# Mutating a minibinder against head completion nuclease

Target, head completion nuclease (possibly a single domain): MAMYLQGKYVPVNPKKYKGDVNKIVFRSSLELVAFKFCDMNPAIVYWSSEETVIPYISPVDGRAHRYFMDLKVWTRRQDSEELQITLIEIKPKDQIKEPRKTKTMKESTFNNSMRTWLVNQAKWTATKEHCAKVGWKFIIWTEEHLVPGEDPEVKKQFALRSKKKREVEMEDRRRAQRINALKEQMKKETSNKQTTKPEDDGLLLP

Starting binder, 81 residues: MEKEIEEAKEILIEAVKKLIELQDNGINDKETIDRLVYQYYQAMAFLMLMTDLDDEEIMEELFTDEEIEKIKEILKDYRAQ

Modelled complex:
């Protein structure tokens, strides 16, 4: 179950937005912070969301896919009347790092994380190549750059995200405890001669 | 534009120095810390957008290794709340 918070963003400065100002949707609390940054910062001349499409080849199926960029931002250049365009991906830091298998992680969970990471790498490589060709910049913003400040609506969205995250973590712990209890009971029912615990039977070698 | 970049650097420098000072003196004023952390992240996001530097390069340009390690721990603890 995805714990994404989303809603309609209504800009304070609608003339800065390139696109339909009535159809701006934030899909996470990080996106909401980024939209407010773009909307309120006078150095940003224009901005848009989910309008730039980057084609890439998915390493999962070898087929062409389309990737919608989170943000496109126009800023003034120091030495030119042309605006500098920057494409921005908004992504939690833990989704940028290459996954590492842990002792308690199922092989299927690790494989899914690795597939997601490989797809992201393909997307961002294609984006960097496109930006290099057309003279645009590409950056990634994370929670290390996007903080809600004093805006009550943004703080509310972050509070809801934190509450939901804690609830999911607690349910995951309870589920893990139930699974371990079932493994111990099944071990007792199927083998009376062994005293070894099966707590490692879900882990892979090297 | 150059002026705005230099102003953002000054805001970032001030926020880092004040956060380190608060930690060194054991001051735990939530309102002040929240404001300084916000200033830090706003300035950092702006500089990443307006320069060719990533956040690590910006920190290396403006701060010593000791300051960088201190602020990393402060922000890590702040995000863990």
């Amino acid at each position: 179950m995805a714990m994404y918070l989303q809603g309609k963003y209504v800009p304070v400065n609608p003339k800065k937005y390139k696109g339909d100002v009535n159809k701006i949707v934030f899909r996470s609390s990080l996106e909401l912070v980024a939209f407010k940054f773009c909307d309120m910062n006078p150095a940003i001349v224009y901005w848009s969301s989910e309008e730039t499409v980057i084609p890439y080849i998915s390493p999962v199926d070898g087929r062409a896919h389309r990737y919608f960029m989170d943000l496109k931002v126009w800023t003034r250049r120091q030495d030119s009347e042309e605006l500098q365009i920057t494409l921005i991906e908004i992504k939690p830091k833990d989704q940028i790092k290459e996954p590492r298998k842990t002792k308690t992680m199922k092989e299927s969970t690790f494989n899914n994380s690795m597939r997601t990471w490989l797809v992201n790498q393909a997307k961002w490589t294609a984006t960097k190549e496109h930006c290099a060709k057309v003279g645009w910049k590409f950056i990634i913003w994370t929670e290390e750059h996007l903080v809600p400040g004093e805006d009550p609506e943004v703080k509310k969205q972050f509070a809801l995200r934190s509450k939901k995250k804690r609830e999911v973590e607690m349910e995951d712990r309870r589920r893990a405890q139930r699974i371990n209890a079932l493994k111990e009971q099944m071990k007792k029912e199927t083998s009376n001669k062994q005293t070894t615990k099966p707590e490692d039977d879900g882990l892979l070698l090297p | 534009m150059e002026k705005e970049i230099e102003e953002a650097k000054e805001i970032l420098i001030e926020a880092v120095k004040k956060l380190i000072e608060l930690q060194d003196n054991g001051i735990n004023d939530k309102e002040t810390i929240d404001r300084l952390v916000y200033q830090y992240y706003q300035a950092m996001a702006f500089l990443m957008l307006m320069t060719d530097l990533d956040d690590e390069e910006i920190m290396e340009e403006l701060f010593t290794d000791e300051e960088i390690e201190k602020i990393k721990e402060i922000l890590k603890d702040y995000r863990a709340q």

The binder's second helix lies across a largely hydrophobic target surface formed by helical F37 and strand residues V73, T75, T86, I139 and W141. Beside it runs an acidic target loop that includes E144, H145, V147 and E150.

Every structure and outcome here is computed, and none is measured. Each step mutates the parent, meaning the best design so far.

## Step 1: E2->Y, E4->Y, L49->W

According to the prediction, these mutations make the binder worse at holding the target. Binder L49 sits against target I44, V73, T75, T86 and I139, whereas W49 meets target S29, L32, V33 and K36 in a different pose. Y2 loses target Q78, and Y4 reaches the loop around target E150. Tryptophan may be too bulky for the original site, though its effect is not isolated.

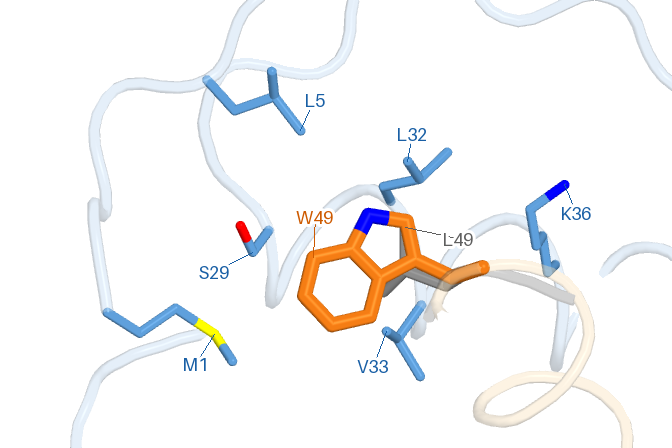
L49->W near target S29, L32, V33 and K36, with the old binder overlaid on the new pose, the old side chain gray, the new one orange and target residues blue. Each close-up shows one of several predicted models, with close polar atoms joined by dashes; the text goes by what most predictions agree on, which may be fewer bonds.

## Step 2: E2->D, Q42->Y, L49->Q

This variant's predicted affinity is much lower than the parent's. No reliable binding mode emerges. In the parent, binder E2 hydrogen-bonds to target Q78 and Q42 rests on target F37. Placing a polar amide in the hydrophobic site of L49 is a plausible cause.

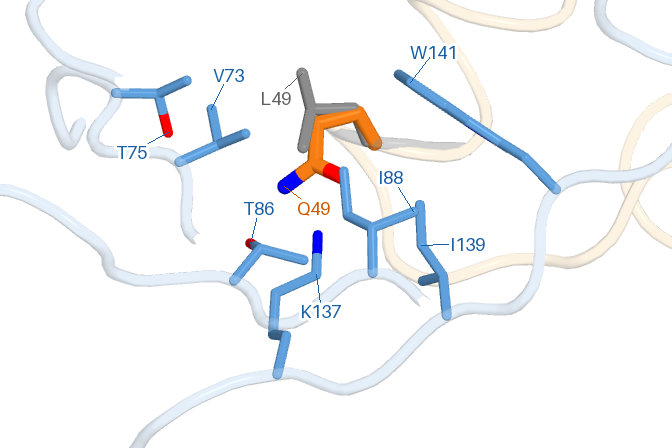
L49->Q overlaid on the parent's pose, near target V73, T75, T86 and I139.

## Step 3: Q42->F, F46->W, R79->Q

These mutations are expected to weaken the complex greatly. The variant cannot be placed with confidence. Binder Q42 and F46 both touch target F37, so enlarging them together may crowd it. Glutamine at 79 also lacks the charge for the parent's salt bridge to target E144.

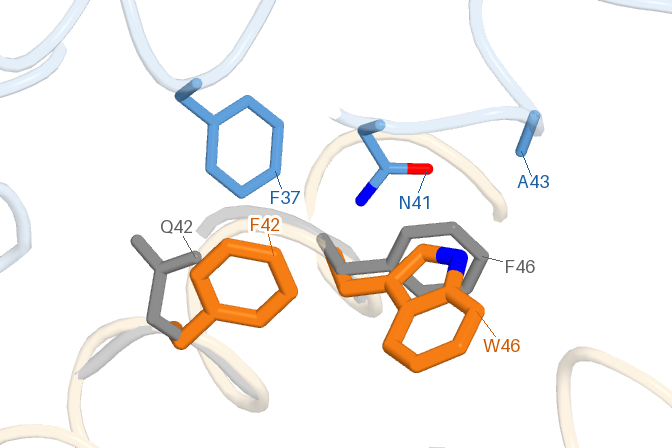
F46->W and Q42->F overlaid on the parent's pose, near target F37, N41 and A43.

## Step 4: E14->K, A45->L

Per the model, binding moves upward relative to the parent. Binder L45 keeps alanine's contacts with target F37, W141 and H145 and also reaches L146. Position 14 has no persistent contact before or after, so fuller packing of this aromatic hollow is the likelier explanation. Binder Y41 gains a hydrogen bond to the target E144 backbone, while L49 loses target I139. Both mutations are carried forward.

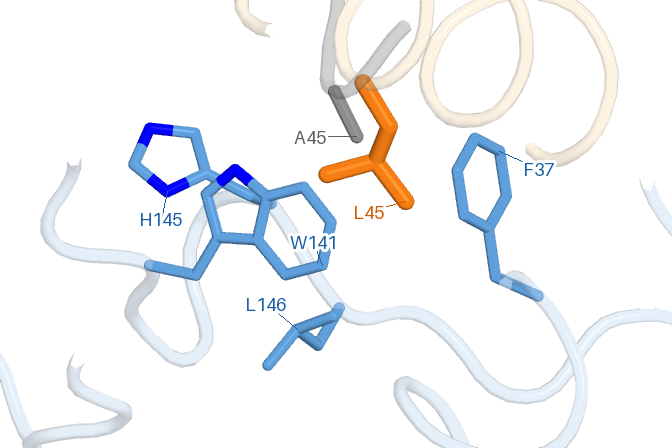
A45->L among target F37, W141, H145 and L146.

## Step 5: L49->H, D55->N

The prediction is that this pair makes the binder far worse at holding the target. The binding mode becomes uncertain. Binder L49 now rests on target F37, T86 and W141, which probably suit a polar imidazole poorly. N55 removes a negative charge near target E144, but may also disturb the hydrogen bond from D55 to target H145.

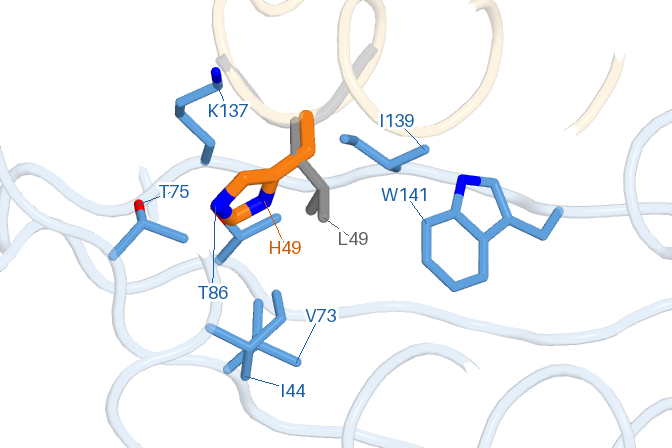
L49->H overlaid on the parent's pose, near target T75, T86, I139 and W141.

## Step 6: L45->F, L49->I, R79->K

Computed affinity appears much lower than the parent's. Although each mutation preserves chemical class, no dependable pose results. Phenylalanine may overfill the hollow at target W141, isoleucine branches closer to the helix backbone than leucine, and lysine may pair differently with target E144. Shape seems to matter alongside hydrophobicity and charge.

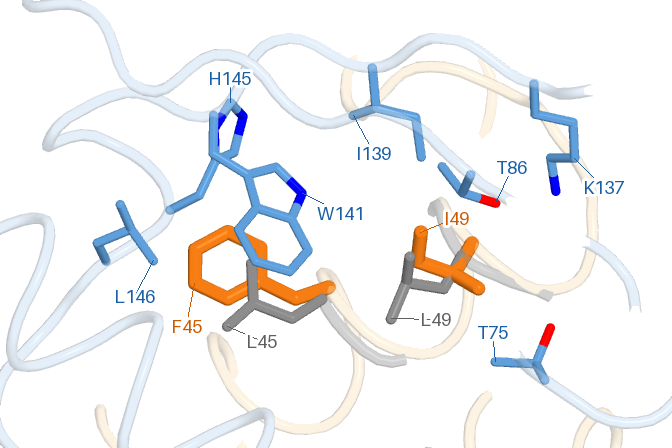
L49->I and L45->F overlaid on the parent's pose, near target T86, I139, W141 and H145.

## Step 7: Q23->N, N25->E, Q39->N

This set is expected to strengthen the complex. None of these binder positions holds a lasting target contact before or after, so the effect is presumably indirect. Binder R35 gains target P152, and Y38 gains E150 and D151. Meanwhile, binder Y41 leaves target E144 and R79 loses its salt bridge. The contacts do not show which mutation is responsible. All three are carried forward.

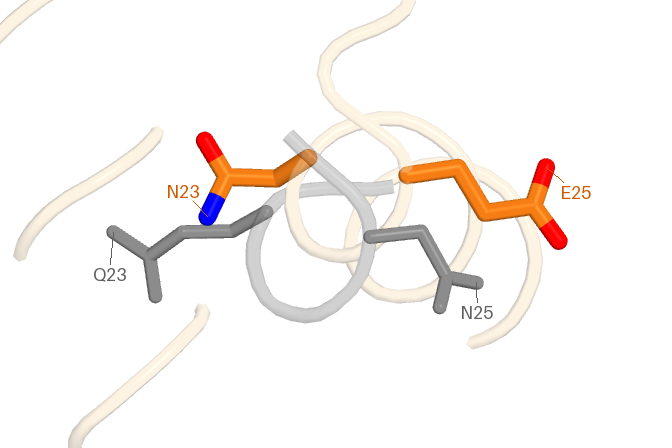
Q23->N and N25->E, with no target residue near enough to draw.

## Step 8: L45->A, R79->H

Modelled binding moves sharply downward. Binder A45 keeps target W141 and H145 but loses F37 and L146, consistent with an underfilled hollow. H79 gives up arginine's packing against target E144 and V147. The loop contacts that binder R35 and Y38 gained in step 7 also disappear.

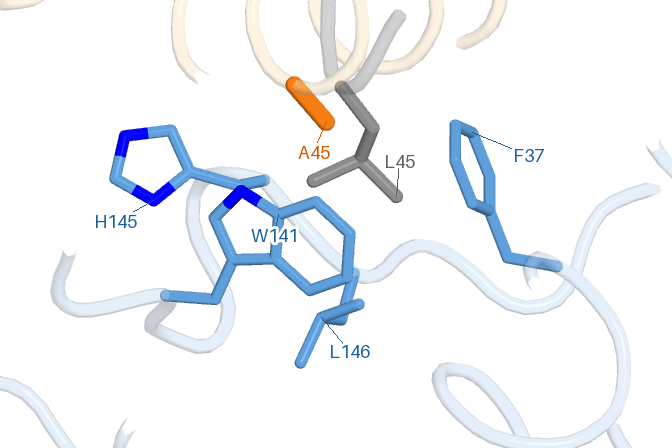
L45->A among target F37, W141, H145 and L146.

## Step 9: M1->Q, L49->R, M50->Q

According to the prediction, these mutations leave the binder much worse at holding the target. Its placement is unresolved. In the parent, binder M1 lies along target R76 to Q78, and L49 and M50 both touch target T75. All three hydrophobic side chains become polar, and R49 would probably bury a positive charge near target K137.

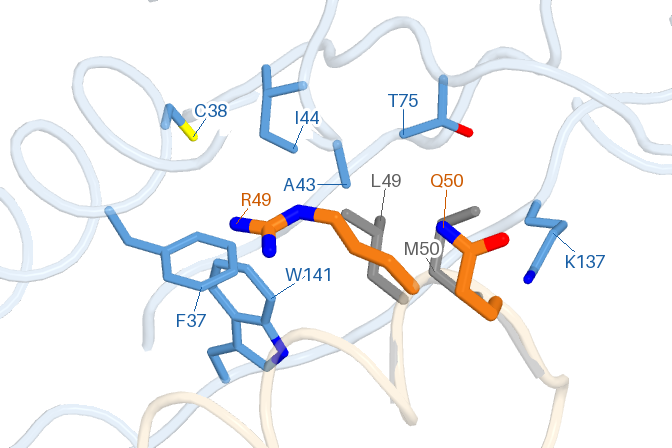
L49->R and M50->Q overlaid on the parent's pose, near target I44, T75 and K137.

## Step 10: D34->G, L49->A, T51->S

The variant's predicted affinity falls far below the parent's. No trustworthy pose is found. Binder L49 and T51 form backbone hydrogen bonds with target K137, which the new residues could in principle retain. More likely, alanine leaves target V73, T75 and T86 uncovered, or glycine destabilizes the helix at position 34, which has no steady target contact.

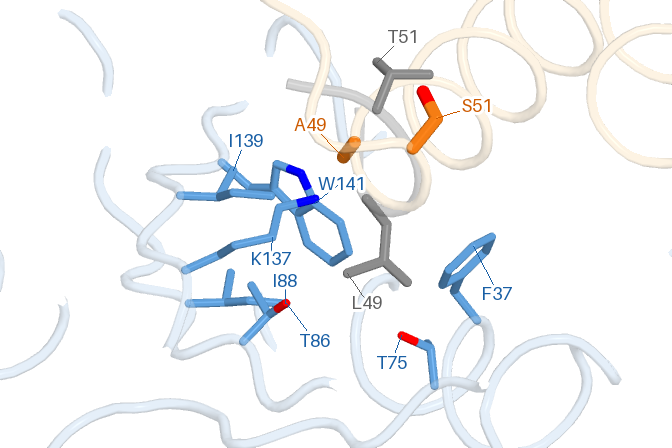
L49->A and T51->S overlaid on the parent's pose, near target T75, T86 and K137.

## Step 11: Y38->R, R79->F

This pair is expected to weaken the complex substantially. Binder Y38 lies along target G149 to P152, whereas R38 makes no lasting contact despite the acidic residues there. That stretch seems to favor a flat ring over a complementary charge. F79 keeps target V147 and trades E144 for E150.

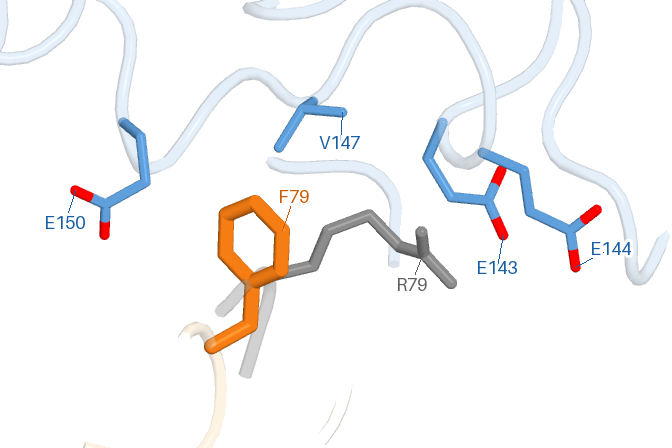
R79->F near target E143, E144, V147 and E150.

## Step 12: E25->N, V37->A, L45->A

Per the model, binding moves downward. Binder A45 retains target F37 and W141 but loses H145 and L146, again suggesting incomplete filling. N25 makes no steady contact, and A37 only grazes target V147. Binder R79 regains its salt bridge to target E144. The decline is smaller than in step 8, hinting that replacing R79 added to that loss.

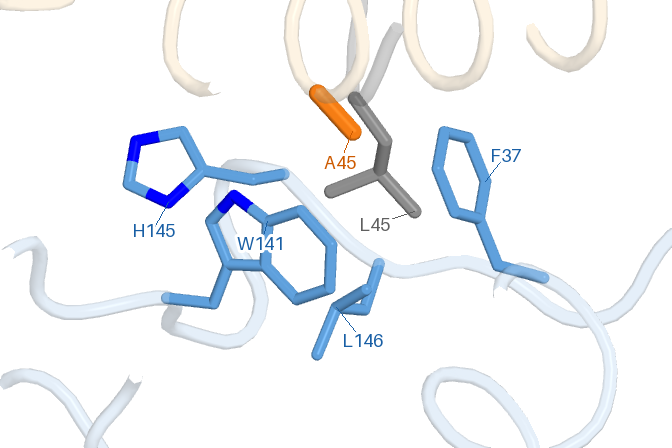
L45->A beside target F37, W141, H145 and L146.

## Step 13: L45->M, R79->N

The prediction makes this variant far worse at holding the target. Binder M45 preserves most of leucine's packing but misses target L146. The short N79 loses target E144 and only brushes V147, and binder R35 leaves target P152. Both mutations thin the contact with the target loop, and their shares cannot be separated.

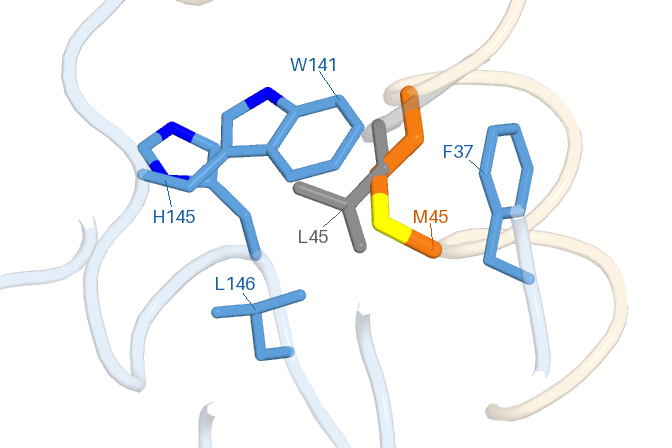
L45->M among target F37, W141, H145 and L146.

## Step 14: E2->S, Y38->R, M50->F

Computed affinity is much lower than the parent's. Binder position 2 stays marginal at target Q78, and F50 adds target A43 to methionine's contact with T75. R38 loses the target G149 to P152 stretch, as in step 11, making the missing tyrosine the leading suspect.

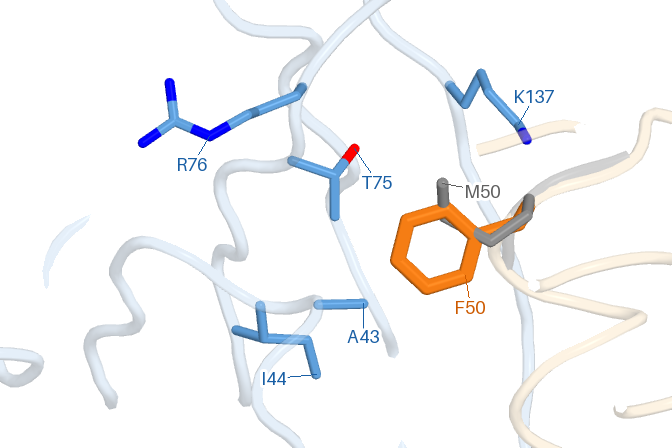
M50->F near target A43, I44, T75 and R76.

## Step 15: R35->K, Y41->F, L45->A

These mutations are expected to weaken the complex greatly. Binder K35 loses target P152, and A45 loses H145 and L146. F41 keeps target H145 and V147 and adds E144, so the ring still packs without its hydroxyl. Binder Y38 also slips from target E150 and D151, suggesting a looser hold along the loop.

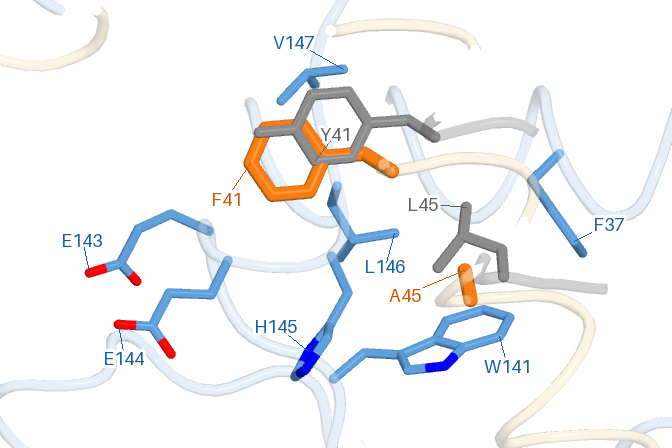
L45->A and Y41->F near target F37, W141, H145 and V147.

## Step 16: Y41->N, M48->W

Modelled binding moves steeply downward. Binder N41 still touches target H145 and V147 and adds a hydrogen bond to H145. W48 keeps target W141 and H145, adds I139 and forms a backbone hydrogen bond with K137. These local gains do not explain the result, but binder R35, Y38 and R79 all lose loop contacts, possibly because the helix shifts.

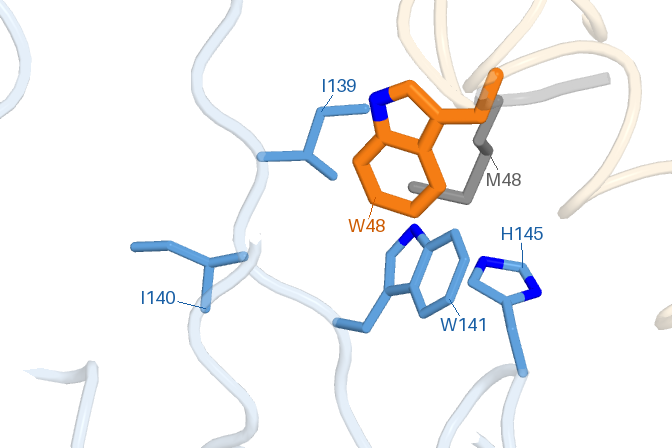
M48->W near target I139, I140, W141 and H145.

## Step 17: Y38->K, Y41->D, D55->E

According to the prediction, this set makes the binder far worse at holding the target. No credible pose remains. Both binder tyrosines that cover the target loop become charged residues. D41 may be repelled by the acidic surroundings, and the longer E55 may disturb the hydrogen bond to target H145.

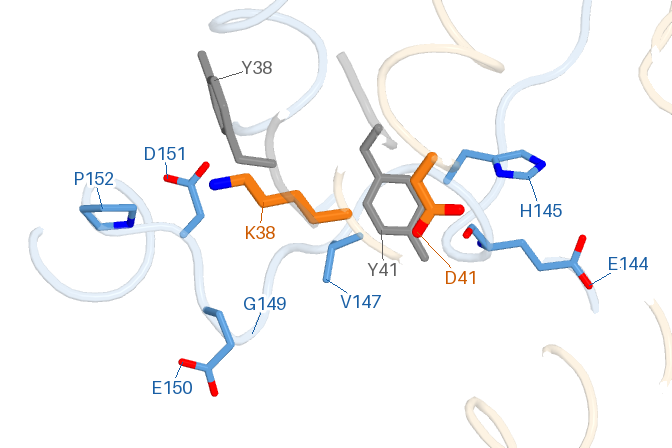
Y41->D and Y38->K overlaid on the parent's pose, near target E144, H145, V147 and E150.

## Step 18: Y41->G, L45->N

Predicted affinity is lower than the parent's. Binder G41 makes only glancing contact with target H145 and V147. N45 keeps target F37, W141 and H145 and hydrogen-bonds to the H145 backbone, but misses L146. The contacts do not explain why such drastic mutations cost less than the milder ones in step 15.

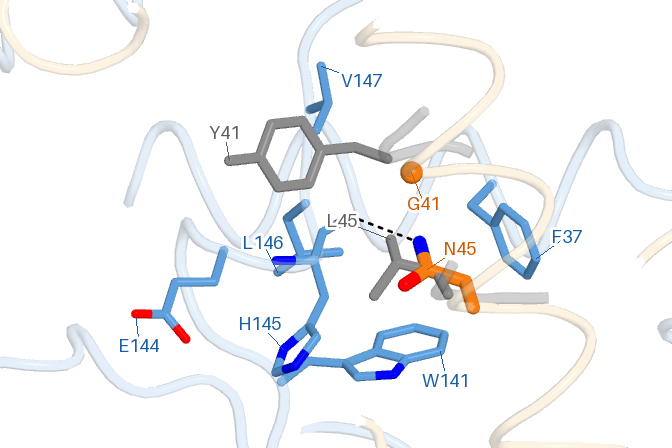
L45->N and Y41->G near target F37, W141, H145 and V147.

## The resulting design

The best design is the step 7 variant, carrying E14->K, Q23->N, N25->E, Q39->N and A45->L. It is predicted to bind far better than the starting binder, with a confidently modelled interface.

Final sequence: MEKEIEEAKEILIKAVKKLIELNDEGINDKETIDRLVYNYYQAMLFLMLMTDLDDEEIMEELFTDEEIEKIKEILKDYRAQ

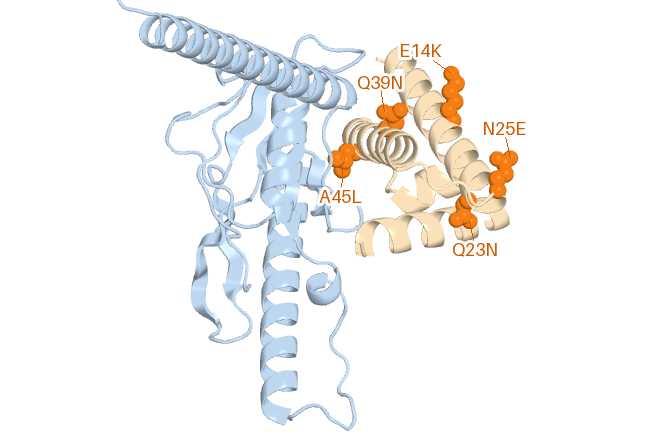
The whole final complex, with the target pale blue, the binder pale orange and side chains that differ from the start as orange spheres.

## What the target wants from a binder

The predictions favor a helix with two well-fitted leucines. Binder L45 fills the hollow of target F37, W141, H145 and L146, and is the only residue tried there that is seen to reach L146. Binder L49 covers target V73, T75 and T86, and every variant replacing it fares worse. Binder Q42, F46, M48 and M50 extend this surface, while the backbone at 49 and 51 hydrogen-bonds to target K137, which also forms a salt bridge with binder D52.

Along the target loop from E144 to P152, the predictions favor tyrosines at binder 38 and 41, arginines at 35 and 79, and D55 bonded to target H145. Packing appears to matter more here than charge pairing, since step 7 improves while losing a salt bridge.

The models argue against resizing either leucine or making it polar, replacing the tyrosines with charged residues, and adding local bulk at the expense of loop contacts. Every step combines mutations, so these preferences are inferences from recurring patterns.